Client: What is the target?

Consultant: It is a YqiA/YcfP family alpha/beta fold hydrolase from Zhongshania, or possibly one domain of that protein. The site is a strand and the helices and loops beside it.

Client: The target's sequence is MKVIFSHGLESGPWGSKIKYLASIAIEMGWDVDSIDYSGIRNPDDRVNKLLEYLNQEKQPFLLCGSSMGGYVSVVASKYKKPLALFLMAPALYLPGYREQIFAPNGRVTIIHGVSDDVVPFENSQRFVREHLETELHLIESDHRLNDSLEVVGKVFKHVLENLSQADKN

The starting design, an 83-residue minibinder, is MFFNRDEDQEITVEKDGKTKTIRAPQVPPDPPVGSRQTIVNKEGEAAIMARVESYEISEDEKTAVIRAEDGSIVTLRAVPKKR

Here is the predicted structure of the unmutated complex.
Amino acid sequence: MKVIFSHGLESGPWGSKIKYLASIAIEMGWDVDSIDYSGIRNPDDRVNKLLEYLNQEKQPFLLCGSSMGGYVSVVASKYKKPLALFLMAPALYLPGYREQIFAPNGRVTIIHGVSDDVVPFENSQRFVREHLETELHLIESDHRLNDSLEVVGKVFKHVLENLSQADKN
Amino acid sequence: MFFNRDEDQEITVEKDGKTKTIRAPQVPPDPPVGSRQTIVNKEGEAAIMARVESYEISEDEKTAVIRAEDGSIVTLRAVPKKR
Repeated sequence: MKVIFSHGLESGPWGSKIKYLASIAIEMGWDVDSIDYSGIRNPDDRVNKLLEYLNQEKQPFLLCGSSMGGYVSVVASKYKKPLALFLMAPALYLPGYREQIFAPNGRVTIIHGVSDDVVPFENSQRFVREHLETELHLIESDHRLNDSLEVVGKVFKHVLENLSQADKN
Repeated sequence: MFFNRDEDQEITVEKDGKTKTIRAPQVPPDPPVGSRQTIVNKEGEAAIMARVESYEISEDEKTAVIRAEDGSIVTLRAVPKKR
């Protein structure tokens, strides 16, 4: 089983948040990879890059996306079914993004900071209204979640534990 | 609407005769019926809402009560921010 990370617009594939979550996944026996979207500013071109990657992937996978990478993961999941989605402050329902209606495949977990001034947390609440099986964690943090990384890591670990347990059964 | 960004809320969860109260920023108190939401404060304390069955907001909009499918009752009460 593999975790595939998708970073946000202004970050890179191995920022501190992705490195931290990757270490958790590796300790739990998951393979990890993080796609480098540097140089691609258009979110829907990033979706195409992720889909090209997923066409070659033979393992069951979890998509983990931050901000724009959250949007990219959700849209790609319509066409290539993950085990689950783990989304951090996903850039959903923003002006200028092509997709404004979502049809994710796989169980969705969202973590969103209530003080996020880049992507309103209410957009994640809207997503829950449209996709009732979504698990939404509203945490006391900003868009980057850096001051709550321990909480993020605990939720991420729990999602991986549940998937590892289901695979054993 | 109850929601006020300039205030906090106390979230009390009652289940199986046990009660837990945490303090967190306010969020809109009207989650969709059938949804799940967790609110986590800076201390890492969590108020976990099981699947929502109903909610009621008081006339003064300072209190909301949420009933969940597992029999838990979640009370939201507006409070001043600590600072």

How do they meet?

Consultant: The binder's third strand pairs with the target's, Thr38 and Val40 making backbone hydrogen bonds along target Leu136, Leu138 and Glu140. Binder Phe3, Val27 and Pro28 gather around target Phe121, and binder Arg5 forms a salt bridge with target Glu122. All structures and outcomes here come from computation, not from experiment.

Client: What happens with T38F and N41R together?

Consultant: The variant ranks far worse. Binder Thr38 pairs with target Leu136 and Leu138 and rests against His137, while binder Asn41 only grazes target Glu140. After the substitutions, no reliable binding mode emerges. A bulky ring may disturb the strand pairing, but neither change is isolated.

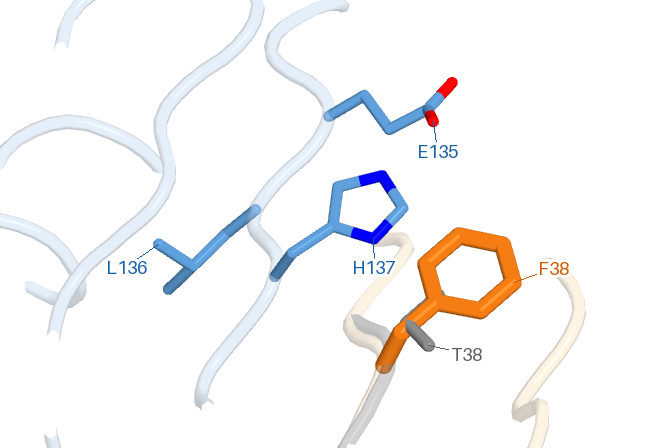
T38F near target Glu135, Leu136 and His137, with the old side chain gray, the new one orange and target residues blue. These views use one predicted model apiece and draw its polar contacts as dashes; the description keeps to bonds found in a majority of the models.

Client: And R36F, on the same strand?

Consultant: It ranks better and becomes the baseline. Arg36 hardly reaches target Thr134 and Leu136, whereas Phe36 lies against Glu135 and makes a backbone hydrogen bond with Leu136. Longer strand pairing plausibly outweighs the loss of binder Arg51's salt bridge to target Glu133.

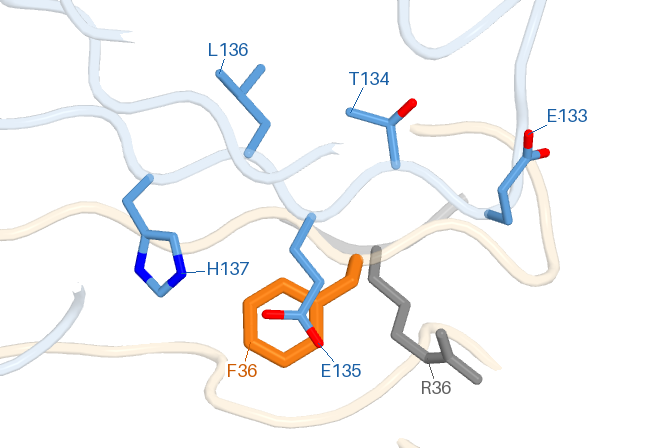
R36F beside target Glu133 through His137.

Client: What about the loop substitutions K42A and R51K?

Consultant: The calculation disfavors the pair. Ala42 keeps the lysine's backbone hydrogen bond and packing with target Glu140, and Lys51 forms a salt bridge with target Glu133, which Arg51 only brushes. These contacts do not explain the decline.

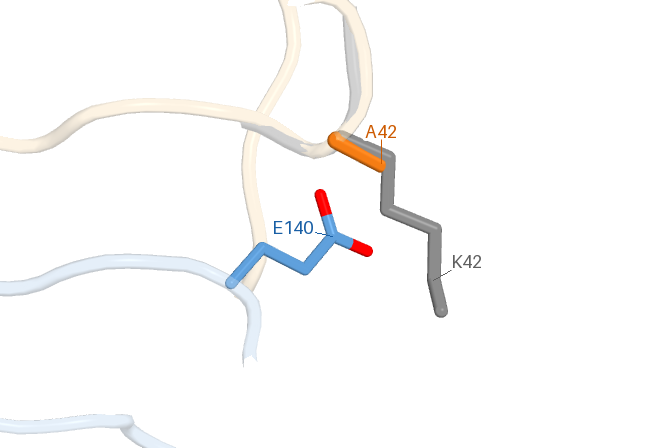
K42A beside target Glu140.

Client: Suppose K42A comes with R5S.

Consultant: That is a poorer predicted binder. Ser5 has no lasting contact in place of the salt bridge to target Glu122, while Ala42 still holds Glu140. Removing positive charges near acidic residues may hurt, though each substitution's share is unclear.

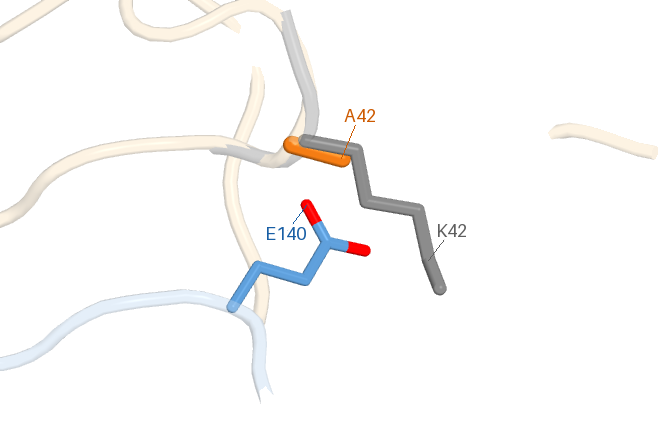
K42A and target Glu140.

Client: How do P28E and T38Y fare?

Consultant: They rank far worse, with no dependable placement of the binder. In the baseline, Pro28 sits against target Phe121 and Gln125, and Thr38 hydrogen-bonds to target His137 besides pairing the strands. Either substitution could be disruptive.

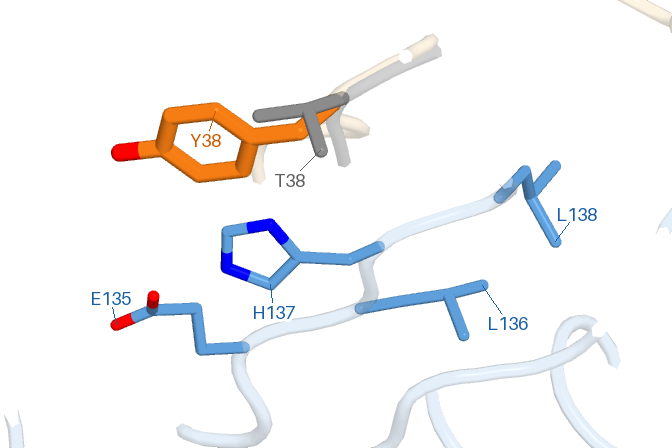
T38Y alongside target Glu135 through Leu138.

Client: And T38Y with V27Y?

Consultant: The calculation strongly disfavors this variant and cannot settle on a docked arrangement. Val27 normally nestles against target Phe121 and Leu138, so tyrosines may crowd both that patch and the paired strands.

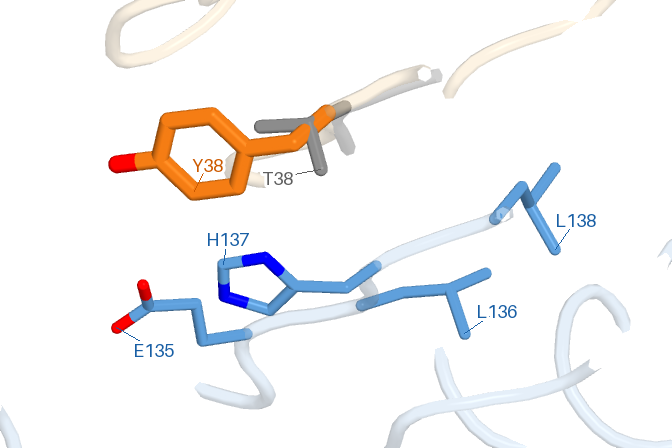
T38Y near target Leu136, His137 and Leu138.

Client: What does K42A do alone?

Consultant: It ranks worse, so it could account for the decline of both pairs containing it. The contacts with target Glu140 persist, which suggests that the lysine's charge or length contributes something alanine cannot.

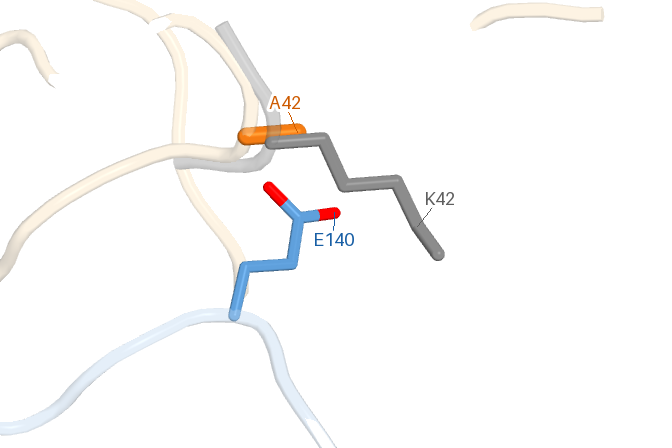
K42A next to target Glu140.

Client: And V27Y alone?

Consultant: It is a much poorer predicted binder, with no trustworthy pose even though Thr38 is intact. The space by target Phe121 and Leu138 probably suits a compact hydrophobic side chain better than a large ring with a hydroxyl.

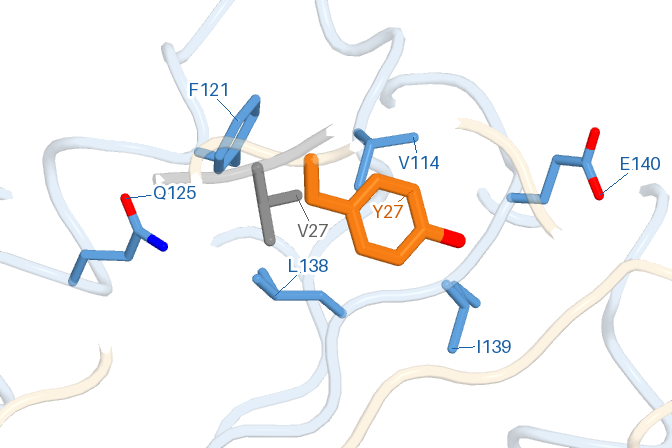
V27Y among target Val114, Phe121, Gln125 and Leu138.

Client: What comes of R5Y?

Consultant: The ranking is about the same, and Arg5 stays. Tyrosine replaces the salt bridge to target Glu122 with a hydrogen bond. A long polar side chain that reaches the carboxylate seems sufficient, even without a charge.

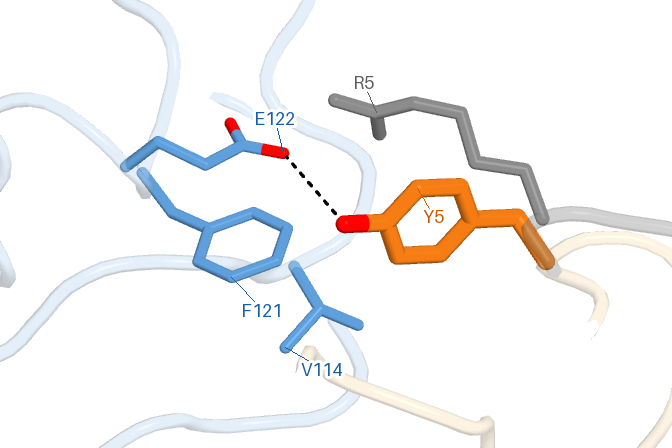
R5Y with target Val114, Phe121 and Glu122.

Client: Does F36Y make a difference?

Consultant: The calculation rates it roughly level, so Phe36 remains. Tyr36 preserves the packing on target Glu135 and the backbone bond to Leu136, and binder Arg51 regains its salt bridge to Glu133. Either ring appears to serve.

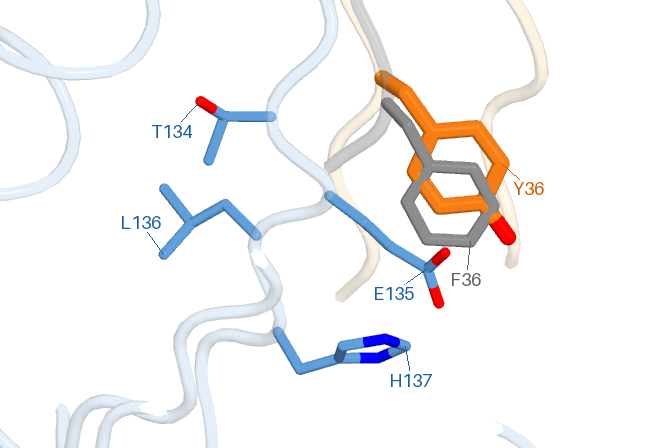
F36Y along target Thr134 through His137.

Client: How about P32I?

Consultant: That substitution is disfavored. In the baseline, this loop proline touches target Arg129 and Leu132, but isoleucine keeps only Arg129. Proline's rigid ring may also help shape the loop.

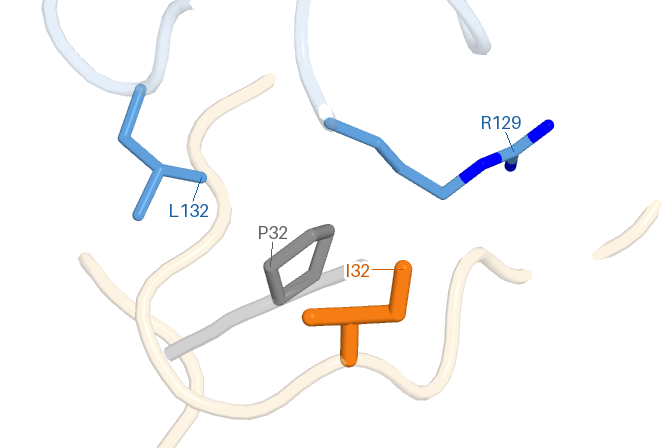
P32I near target Arg129 and Leu132.

Client: And P25F, in the binder's second strand?

Consultant: It ranks worse. Phenylalanine adds target Leu138 and Ile139 to the proline's contacts with Val114 and Glu140. However, binder Phe3 leaves target Phe121, and binder Val40 and Lys42 lose their backbone bonds to Glu140. The ring seems to gain its contacts by displacing its neighbors.

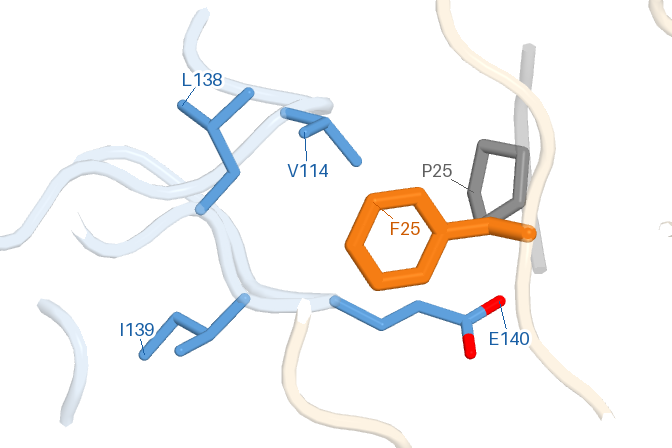
P25F against target Val114, Leu138, Ile139 and Glu140.

Client: What about Y55R, in the fifth strand?

Consultant: It ranks far better and is carried forward as the baseline. Neither tyrosine nor arginine has a persistent target contact, so the interface offers no direct explanation. An effect on the binder's fold or overall charge is possible.

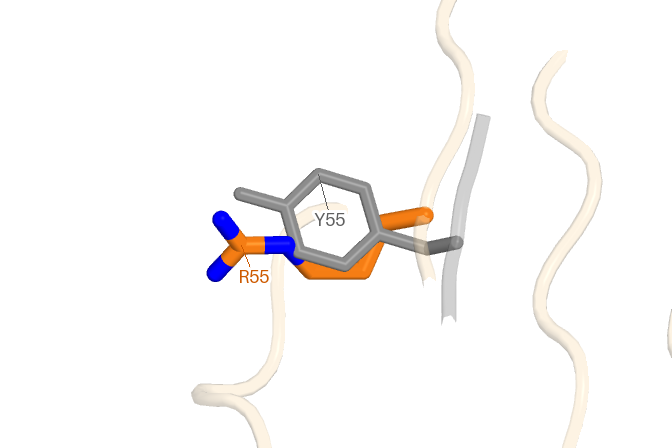
Y55R, with no target residue near enough to draw.

Client: What if R5Y is combined with V40R?

Consultant: The result is a far poorer predicted binder. Tyr5 again hydrogen-bonds to target Glu122. Arg40 gains a hydrogen bond to target His137 but gives up the valine's packing on Val151 and backbone bond to Glu140, and other contacts shift. Since R5Y was neutral on the earlier baseline, a charge at this hydrophobic spot is the likelier cause.

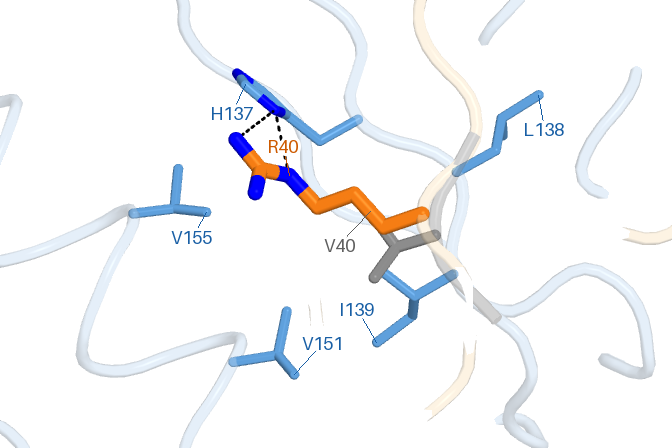
V40R near target His137, Ile139, Val151 and Val155.

Client: And V40A?

Consultant: It ranks far worse. Alanine retains the backbone bonds to target Leu138 and Glu140 but no longer reaches Ile139 or Val151. New packing by binder Gln37 and Ile39 does not compensate, which suggests that the strand needs a hydrophobic anchor here.

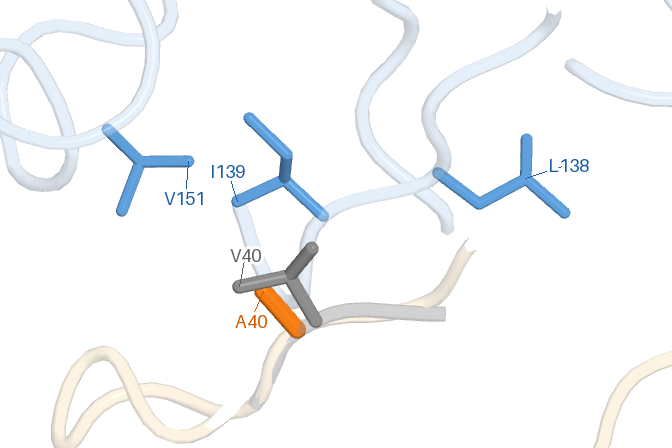
V40A facing target Leu138, Ile139 and Val151.

Client: How does P28E do by itself?

Consultant: The calculation heavily disfavors it. Proline packs against target Phe121 and Gln125, whereas glutamate only skims them and Glu122. Binder Pro32 also slips off target Val128 and Leu132, despite gains elsewhere. A carboxylate is probably ill suited to an aromatic surface with an acidic neighbor.

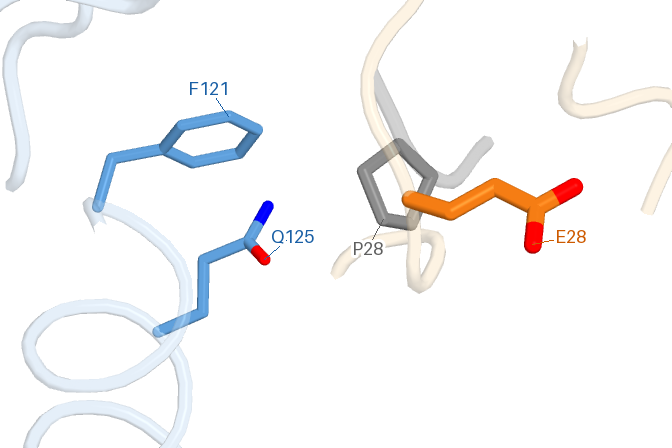
P28E by target Phe121 and Gln125.

Client: What about A24D with V33A?

Consultant: Together they rank far worse and leave the pose uncertain. Binder Ala24 has no stable target contact and binder Val33 scarcely meets target Leu132, so direct contacts explain little. One or both may support the binder's own structure.

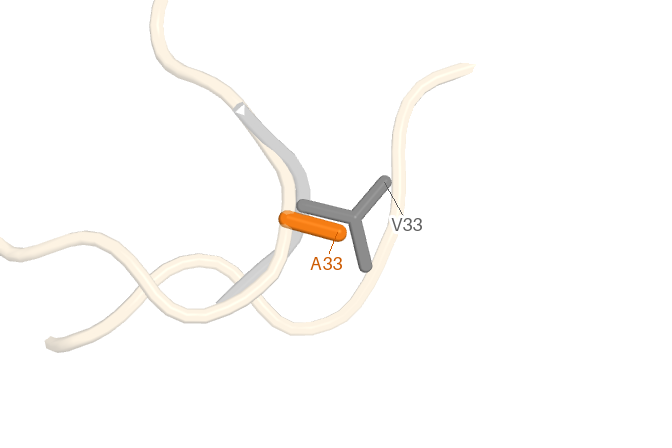
V33A, with no target residue within drawing range.

Client: And I22F with V40I?

Consultant: This variant is favored and becomes the baseline. Binder position 22 stays clear of the target, while Ile40 keeps the valine's backbone bonds and packing on target Ile139 and Val151. Binder Phe36 picks up target His137, and Pro32 loses Val128. Isoleucine may fill the hydrophobic spot more fully, but neither substitution can be credited alone.

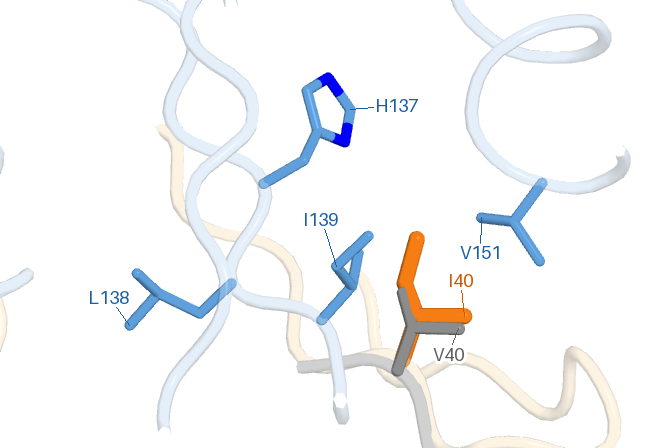
V40I with target His137, Leu138, Ile139 and Val151.

Client: Which design is best overall?

Consultant: That last variant, which carries I22F, R36F, V40I and Y55R. It ranks far better than the start and has a confidently predicted interface. Its sequence is MFFNRDEDQEITVEKDGKTKTFRAPQVPPDPPVGSFQTIINKEGEAAIMARVESREISEDEKTAVIRAEDGSIVTLRAVPKKR

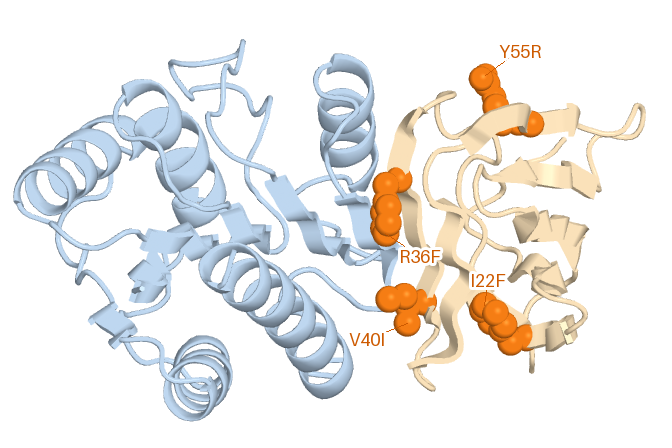
The final complex, with the target pale blue, the binder pale orange and side chains that differ from the start as orange spheres.

Client: So what does this target want from a binder?

Consultant: The predictions favor a strand paired along target Leu136 to Glu140, with an aromatic residue at binder position 36 and a branched hydrophobic one at 40, against target Ile139 and Val151. Threonine at 38 suits target His137, although the aromatic replacements there were never isolated. Compact binder residues Pro25, Val27, Pro28 and Pro32 cover the adjoining surface, with Phe3 also on target Phe121.

At the acidic edges, they favor arginine or tyrosine at binder position 5 for target Glu122, and lysine at 42, which in the final model also forms a salt bridge with target Asp147. Away from the interface, Arg55 is preferred for reasons the contacts do not reveal.

The changes to avoid, by these predictions, are large rings at binder positions 25 and 27, glutamate at 28, isoleucine at 32, alanine at 40 or 42, probably arginine at 40, and A24D combined with V33A.